The target is the transcription modulator YdgT from Mixta.

Target sequence (residues named without a prefix): MTTQDYLLKFRKVNTSESLEKLFDHLNYSLTDDQELMNMYRAADHRRAELVSGGRLFNLGEVPKSVWRYVI

Starting antibody Fv (heavy chain H:, light chain L:, each numbered sequentially): VH: EVKLVESGGGLVKPGGSLKLSCAASGFRIILHSMSWIRQTPEKRLEWVATIGGLIELEYYPDSVKGRFTISKDNARNTLYLQMSSLRSGDTALYYCTRDHYYSRSLDVWGQGTTVTVSS VL: DVLMTQTPLSLPVSLGDQASISCRSSQSLLHRDGNTYLEWYLQKPGQSPKLLIYKVSNRASGVPDRFSGSGSGTDFTLKISRVEAEDLGVYYCFQLHGAIFTFGSGTKLEIK

A model of the two together, with the target as the first chain:
Amino acid sequence: MTTQDYLLKFRKVNTSESLEKLFDHLNYSLTDDQELMNMYRAADHRRAELVSGGRLFNLGEVPKSVWRYVI
Amino acid sequence: EVKLVESGGGLVKPGGSLKLSCAASGFRIILHSMSWIRQTPEKRLEWVATIGGLIELEYYPDSVKGRFTISKDNARNTLYLQMSSLRSGDTALYYCTRDHYYSRSLDVWGQGTTVTVSS
Amino acid sequence: DVLMTQTPLSLPVSLGDQASISCRSSQSLLHRDGNTYLEWYLQKPGQSPKLLIYKVSNRASGVPDRFSGSGSGTDFTLKISRVEAEDLGVYYCFQLHGAIFTFGSGTKLEIK
Repeated sequence: MTTQDYLLKFRKVNTSESLEKLFDHLNYSLTDDQELMNMYRAADHRRAELVSGGRLFNLGEVPKSVWRYVI
Repeated sequence: EVKLVESGGGLVKPGGSLKLSCAASGFRIILHSMSWIRQTPEKRLEWVATIGGLIELEYYPDSVKGRFTISKDNARNTLYLQMSSLRSGDTALYYCTRDHYYSRSLDVWGQGTTVTVSS
Repeated sequence: DVLMTQTPLSLPVSLGDQASISCRSSQSLLHRDGNTYLEWYLQKPGQSPKLLIYKVSNRASGVPDRFSGSGSGTDFTLKISRVEAEDLGVYYCFQLHGAIFTFGSGTKLEIK
């Protein structure tokens, strides 16, 4: 699955708690390096959307100022 | 078995430079935010630098900004701290740490490497 | 710019006593995501700090239930219901705010 595919999965949930539960499940079950990287990128992107009031961003378009609240 | 091992500490004169390394095992540093934390001789814990995982933005407190650079080599699974213009106030035990994505905690610590800045 | 004021700086106790450590922040630690990233670390003599409590009140894996965290906003407390010898060391509170990491000055838990 691509980063966009994982992002669409993460966008089905709207709270930090539900996001991290889904992330934990995927993190436990995935073993392929490229799949893990795509999933981690999507999770960080969704975390950025949730700390921005749920505003949706296209991949690569999260403002730099938002990332300090994800890290 | 997740492990962090720091190295590269030593005695340095004021104004000198030193590069610290942190070898990670049991996880991939490309996936995690990583930090350097130092402990002064007075036992205070001070944040020094953070680098993001896949989003590799760097963050520094004003006390080291412009003098220290955090970096990582994902292929070698190693975190670095390049220190320059060292001062006596930089004397500390330097820890490498891993940030946890959910708790935002420093969930793995190394044993540290000592930097002493003395004339 | 978040200051973390930790009290007391030294806390002498007898084994079996209850201990209480306070941490106060200069501003609210409520994150935009609704969580509060206030943590407690224990550093035993000769060891690296170890995570004890995360997100105010959650015990890290392997931490005994005699440790409890509480608080909100700017005021936080760590309690140890019955101090044991293995609990001795320095306790630090910690916060994350906008990629700025701040530790409290530490509280040394020691025998009277």

Binding has not been measured, and every structure and outcome here is a computed prediction.

## Trial 1

Engagement of the target by the L:H31L variant is predicted to remain about the same. In CDR-L1, L:His31 lies against Tyr69 and hydrogen-bonds to its backbone. Leucine keeps the packing but cannot form the bond, while L:Arg32 and L:Asp33 gain contacts with Ser52 and Leu50. The bond appears dispensable or readily compensated.

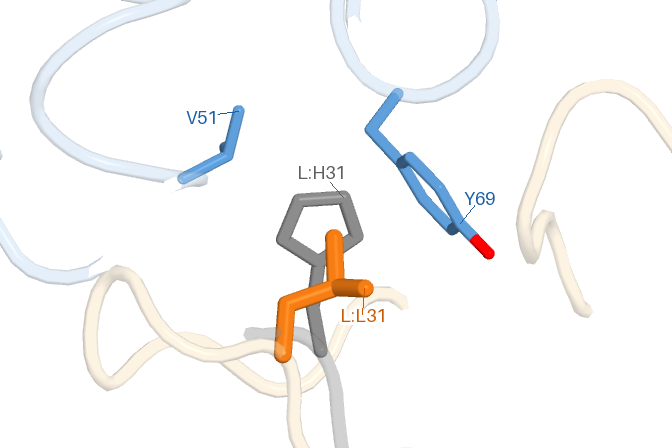
L:H31L near Val51 and Tyr69, with the old side chain in gray, the new one in orange and target residues in blue. The close-ups each come from a single predicted structure, whose polar contacts are dashed; the discussion ignores those that don't recur across predictions.

## Trial 2

Following H:I55Y, the binder is predicted to bind more weakly. Both side chains at this CDR-H2 position rest on Trp67. Elsewhere, H:Thr50 gains contact with Ile71 and H:Tyr101 stops packing against Asp24. A compact aliphatic group may fit better than the larger phenol, though the contacts show no clear cause. H:Ile55 stays.

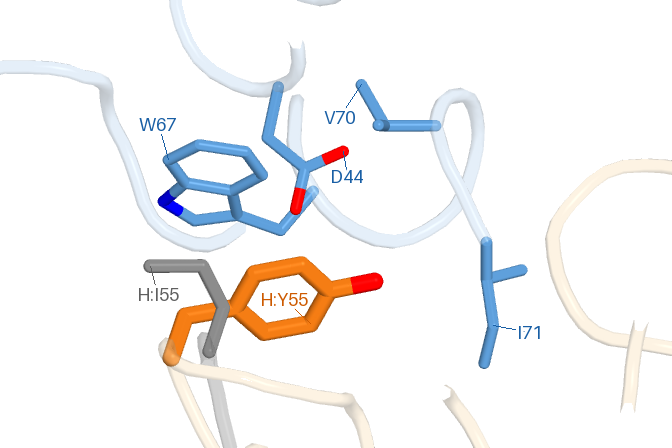
H:I55Y with Asp44, Trp67, Val70 and Ile71.

## Trial 3

Computationally, the binder carrying L:G98A compares favorably with the running best. L:Gly98 in CDR-L3 offers only a backbone hydrogen bond to Arg68. Alanine preserves it and adds packing against Arg68 and Tyr69. The methyl group probably fills a small gap and may also restrain the loop. The substitution is carried forward.

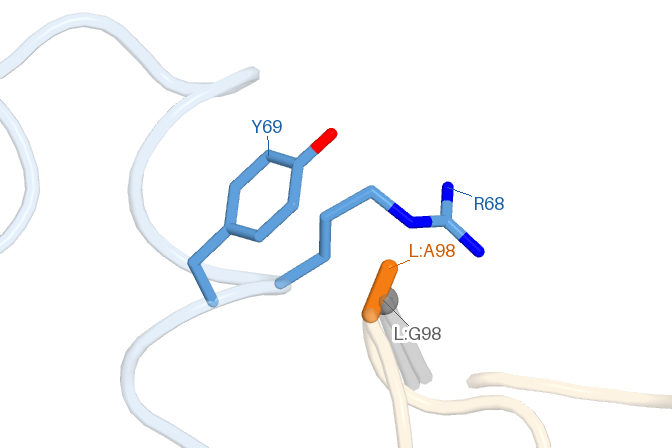
L:G98A with Arg68 and Tyr69.

## Trial 4

For the L:A98W variant, the predicted result is a large loss of binding relative to the running best. Tryptophan retains the backbone bond to Arg68 and the contact with Tyr69, but no longer packs on Arg68. Neighboring L:Ala99 also loses its backbone-to-backbone hydrogen bond with Arg68. The indole is likely too bulky for the loop to sit closely, and L:Ala98 stays.

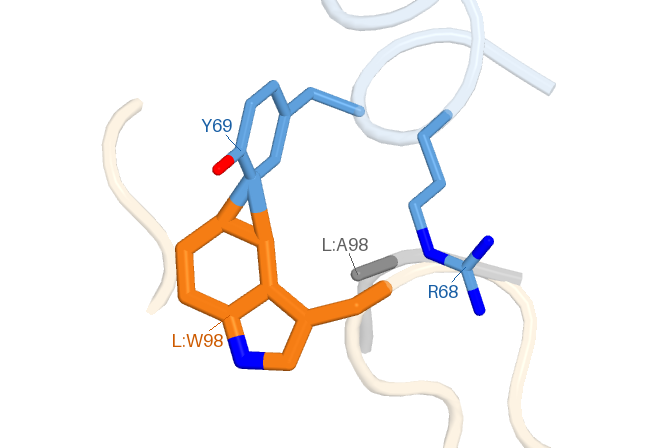
L:A98W with Arg68 and Tyr69.

## Trial 5

H:L31V renders the binder less potent in the prediction. H:Leu31 in CDR-H1 lies against Tyr40, and valine contacts both Tyr40 and Phe23. Further away, H:Tyr102 gains contacts with Ser16 and Glu17, while L:Asn35 loses its hydrogen bond to Ser16. The shorter, beta-branched side chain may shift how the binder sits, so leucine is retained despite the added contacts.

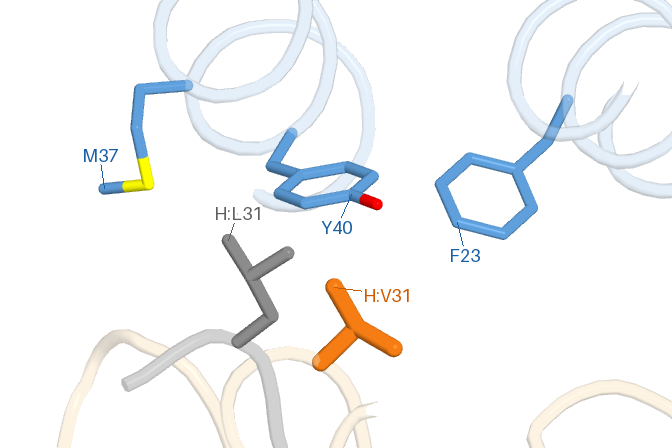
H:L31V with Phe23, Met37 and Tyr40.

## Trial 6

Engagement by the variant combining H:L31I, H:Y101F and H:R104S is predicted to wane sharply. H:Ile31 keeps the Tyr40 contact. In CDR-H3, H:Phe101 still meets Phe23 and Arg47, but loses the Glu20 contact and lacks the hydroxyl that bonded to Asp24. H:Arg104 had hydrogen-bonded to the backbone of Tyr69 and Val70 and packed against Val70 and Ile71, whereas serine only grazes Ile71.

The bond from L:Asn35 to Ser16 also disappears. Lost polar contacts plausibly explain the decline, but no single substitution can be blamed, and none is kept.

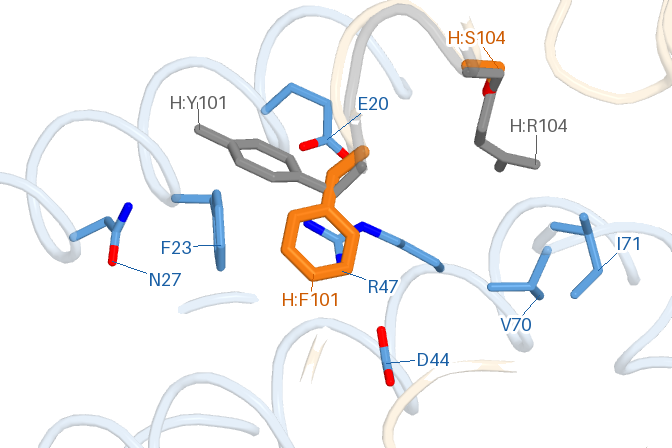
H:Y101F and H:R104S with Glu20, Phe23, Arg47, Val70 and Ile71.

## Trial 7

Following L:H31M, the binder is expected to bind about as strongly as before. Like leucine, methionine packs against Tyr69 without histidine's bond to the backbone, and L:Asp33 gains contact with Val51. This again suggests that the position does not need a hydrogen-bonding side chain. The running best is unchanged.

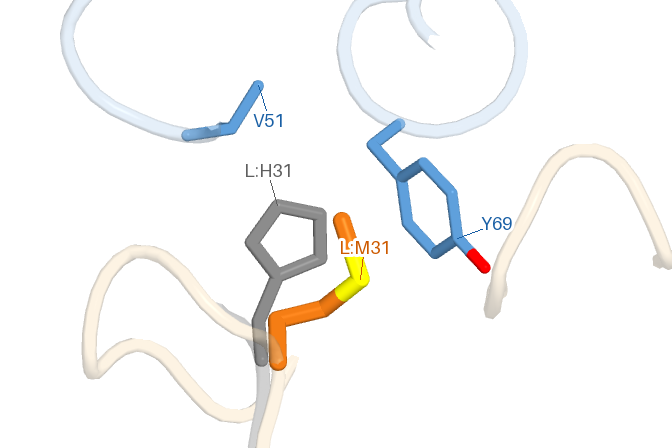
L:H31M with Val51 and Tyr69.

## Trial 8

Computationally, the binder carrying H:Y102S binds more favorably than the running best. Tyrosine and serine at this CDR-H3 position both contact Glu20, and L:Asp33 now reaches Ser16. A small polar group may settle more easily against this acidic helix than an aromatic ring does, although the contacts change too little to establish that. H:Ser102 is carried forward.

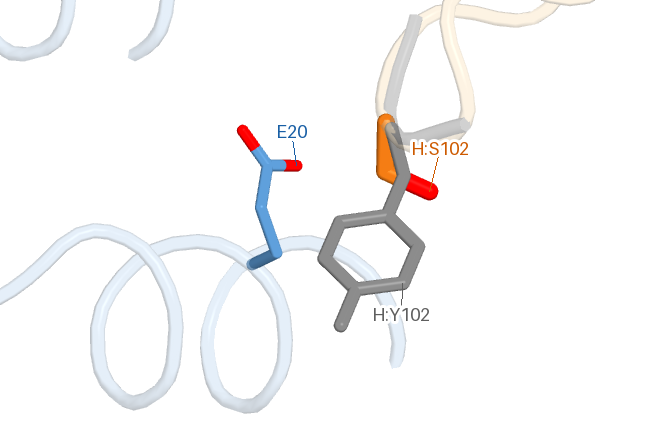
H:Y102S with Glu20.

## Trial 9

Predicted binding of the L:F101W variant is at parity with the running best. Neither aromatic residue at this CDR-L3 position holds a steady contact with the target, which probably explains the tolerance. H:Ile55 gains contact with Ile71 to no evident benefit, and L:Phe101 stays.

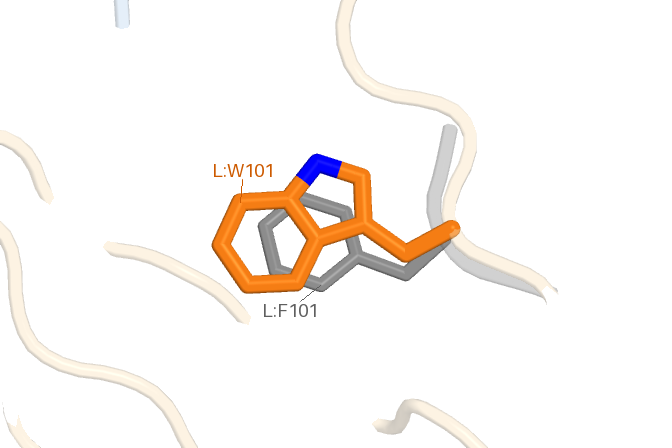
L:F101W, with no target residue near enough to be drawn.

## Trial 10

L:H97L leaves the binder's modelled potency about where it was. L:His97 in CDR-L3 only brushes Tyr69, and leucine makes no lasting contact with the target. There appears to be little to lose here, and the substitution is not adopted.

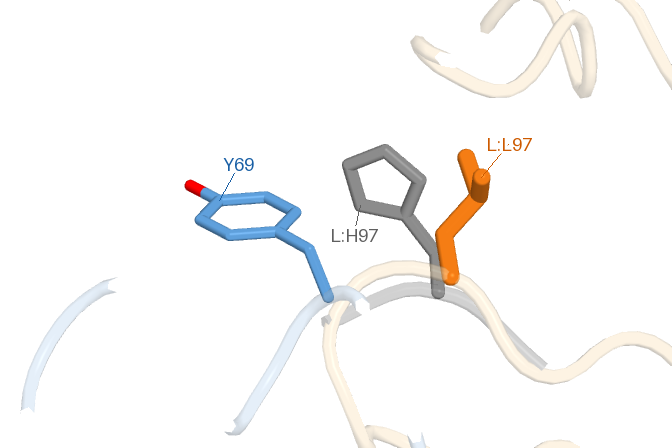
L:H97L with Tyr69.

## Trial 11

Engagement by the H:R104E variant is predicted to fall steeply. In the running best, H:Arg104 packs against Val70 and hydrogen-bonds to the backbone of Tyr69, Val70 and Ile71, the target's last residues. The variant cannot be placed on the target with confidence, so its contacts are unknown. Glutamate is shorter, oppositely charged and unable to donate hydrogen bonds to backbone carbonyls, so it probably removes an anchor. Arginine is retained.

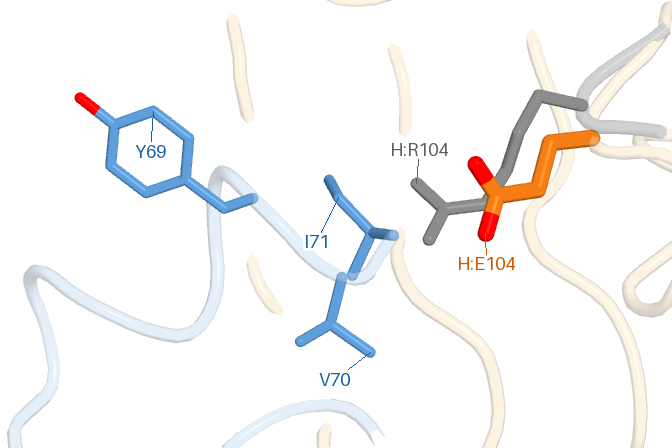
H:R104E laid onto the earlier design's pose, with Tyr69, Val70 and Ile71.

## Trial 12

Following H:R28K, H:Y101P and L:H31N together, the binder is predicted to bind more strongly. H:Lys28 in CDR-H1 preserves arginine's salt bridge to Asp33. H:Pro101 keeps tyrosine's contact with Phe23 and adds Tyr40. L:Asn31 gives up histidine's packing and backbone bond at Tyr69, sitting only loosely beside it and Val51.

H:Ser102 gains contact with Phe23 and L:Asp33 with Val51, while H:Tyr59 loses its bond to the Arg68 backbone. Proline may stiffen CDR-H3 against the aromatic patch, but the gain belongs to the set, and all three substitutions are carried forward.

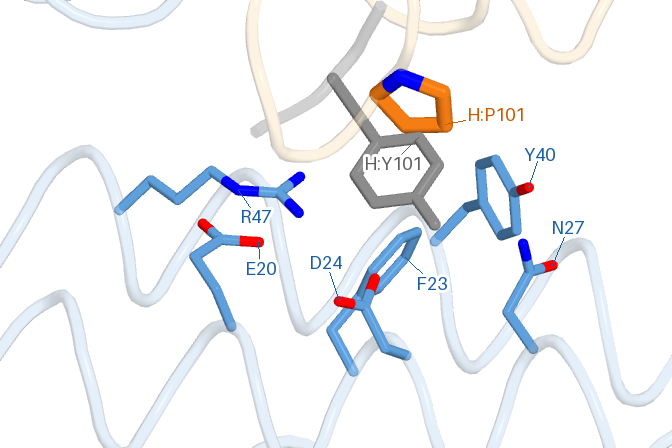
H:Y101P with Glu20, Phe23, Asp24, Tyr40 and Arg47.

## Trial 13

Computationally, the binder carrying H:S102R, L:D33G and L:A98I binds far less favorably than the running best. H:Ser102 contacts Glu20 and Phe23 and, in this background, hydrogen-bonds to Asp24. Arginine forms a salt bridge with Asp24 but leaves Phe23. L:Gly33 loses most of aspartate's contact with Ser16 and Val51. L:Ile98 keeps the Arg68 backbone bond and Tyr69 contact, and also packs on Arg68.

L:Arg32 exchanges its hydrogen bond to Tyr69 for one to the Val51 backbone. Crowding at H:102 or L:98, or a looser CDR-L1, could each outweigh the new salt bridge. The set is discarded.

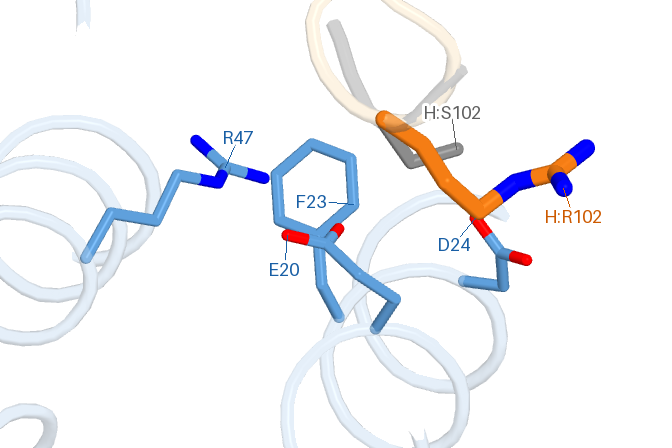
H:S102R with Glu20, Phe23, Asp24 and Arg47.

## Trial 14

For the L:N31L variant, the computed result is binding on a par with the running best. Leucine packs against Tyr69, which asparagine scarcely reaches, but L:Arg32 loses its packing and hydrogen bond there. L:Arg32 and L:Asp33 pick up Ser52 and Leu50, and H:Ile30 leaves Met37. These exchanges seem to cancel, and L:Asn31 stays.

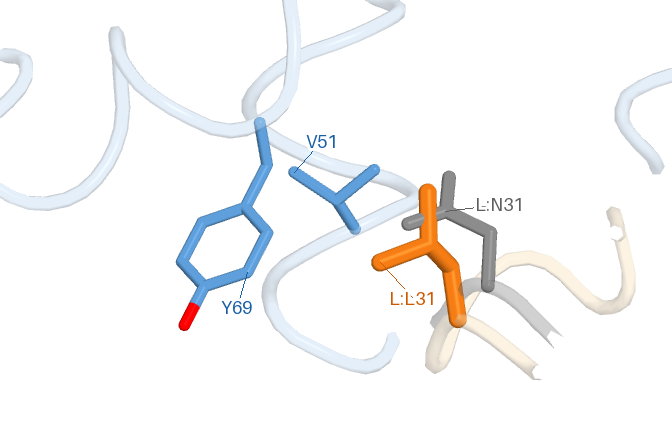
L:N31L with Val51 and Tyr69.

## Trial 15

H:L57I, L:H97L and L:F101W together make the binder neither clearly more nor less potent in the model. H:Ile57 in CDR-H2 contacts Lys64 and Trp67 as leucine does. L:Leu97 loses the faint Tyr69 contact. L:Phe101 packs against Ile71 in this background, while tryptophan only skims it. H:Ile55 gains Ile71, and H:Tyr59 regains its bond to the Arg68 backbone. The light-chain substitutions were also neutral singly, and the set is not adopted.

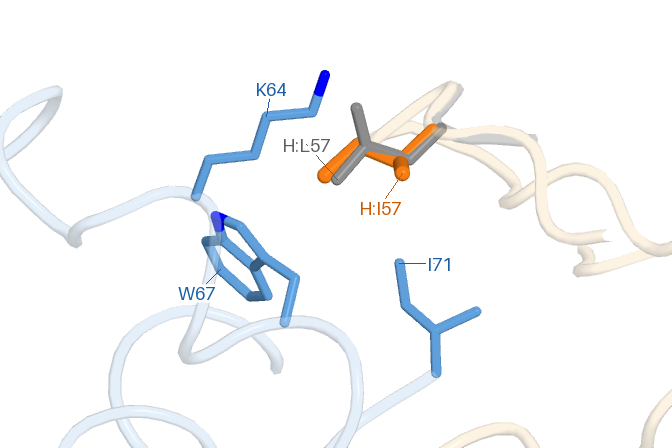
H:L57I with Lys64, Trp67 and Ile71.

## Trial 16

Engagement by the variant carrying H:L57I alone is predicted to persist essentially unchanged. The contacts with Lys64 and Trp67 remain, suggesting that either aliphatic isomer suits this surface. The bond from H:Tyr59 to the Arg68 backbone returns again without a net gain, and H:Leu57 stays.

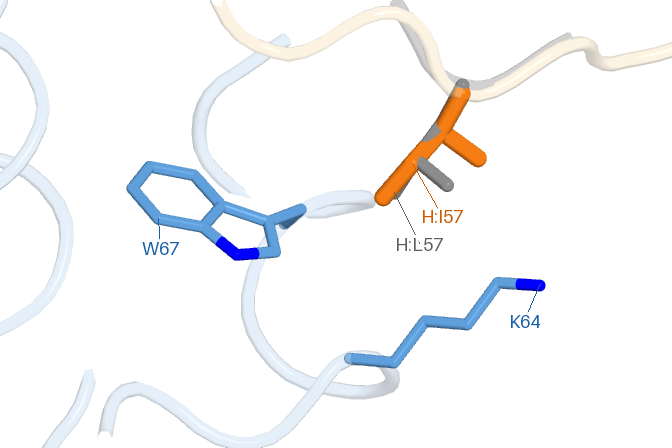
H:L57I with Lys64 and Trp67.

## Trial 17

Following H:S102I, H:R104M and L:H97Y, the binder is predicted to bind much more weakly. H:Ile102 touches Glu20, Phe23 and Asp24 but cannot make serine's hydrogen bond to Asp24. H:Met104 contacts Ile71 and removes the positive charge near Arg47, but forfeits arginine's packing on Val70 and its bonds to the Tyr69 and Val70 backbone. L:Tyr97 packs more fully against Tyr69 than histidine does. Nonpolar contact apparently fails to replace the hydrogen bonds, though the individual effects are unresolved. None is kept.

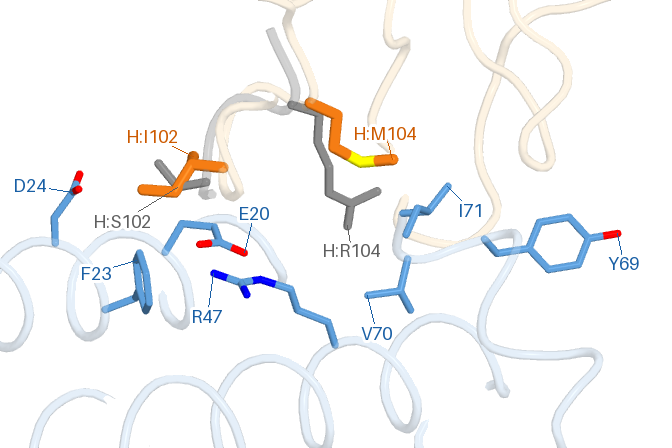
H:S102I and H:R104M with Glu20, Phe23, Asp24, Arg47, Tyr69, Val70 and Ile71.

## Trial 18

Computationally, the binder carrying L:R32K binds comparably to the running best. Lysine in CDR-L1 maintains the packing against Val51 and Tyr69 but drops the hydrogen bond to Tyr69. A long, basic side chain seems sufficient without that bond. L:Arg32 is retained.

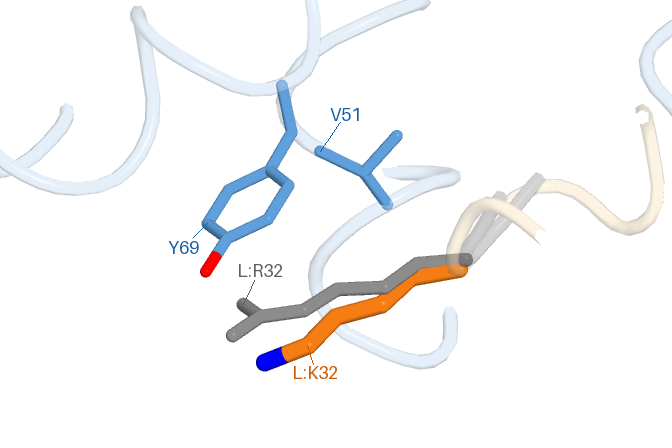
L:R32K with Val51 and Tyr69.

## The best design and what the target favors

The best design emerges from trial 12 and carries H:R28K, H:Y101P, H:Y102S, L:H31N and L:G98A. It is predicted to bind far better than the starting design, with a confidently modelled interface.

Final sequence: VH: EVKLVESGGGLVKPGGSLKLSCAASGFKIILHSMSWIRQTPEKRLEWVATIGGLIELEYYPDSVKGRFTISKDNARNTLYLQMSSLRSGDTALYYCTRDHPSSRSLDVWGQGTTVTVSS VL: DVLMTQTPLSLPVSLGDQASISCRSSQSLLNRDGNTYLEWYLQKPGQSPKLLIYKVSNRASGVPDRFSGSGSGTDFTLKISRVEAEDLGVYYCFQLHAAIFTFGSGTKLEIK

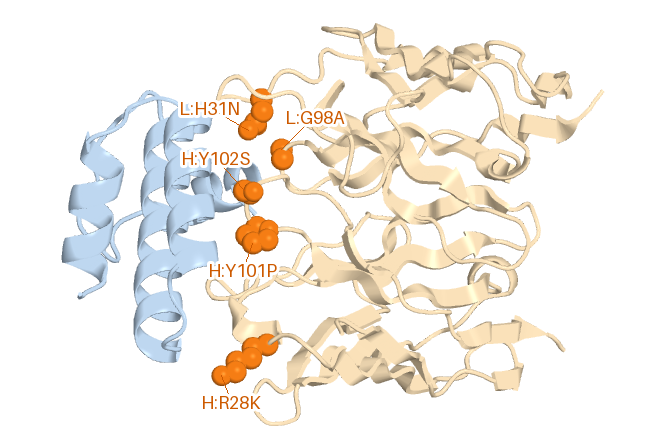
The whole final complex, with the target in pale blue, the binder in pale orange and side chains that differ from the start as orange spheres.

The predictions favor a close fit to the target's C-terminal stretch, Arg68 to Ile71. This calls for arginine at H:104, bonding to the backbone despite nearby Arg47, and a small alanine at L:98, where the L:98 and L:99 backbone bonds to Arg68. Every variant lacking H:Arg104 fares far worse, though only glutamate is tested alone.

On the helical surfaces, the predictions favor serine at H:102 beside Glu20 and Asp24, and aliphatic side chains at H:31 against Met37 and Tyr40 and at H:55 and H:57 against Trp67. H:Ile30 and H:Leu54, both untested, also cover Met37. Proline at H:101, against Phe23 and Tyr40, and lysine at H:28, paired with Asp33, are supported only as part of a combination.

The substitutions tried singly at L:31, L:32, L:97 and L:101 change predicted binding little. The changes to avoid are glutamate at H:104, tryptophan at L:98, tyrosine at H:55 and valine at H:31, and added contacts alone are no assurance of a predicted gain.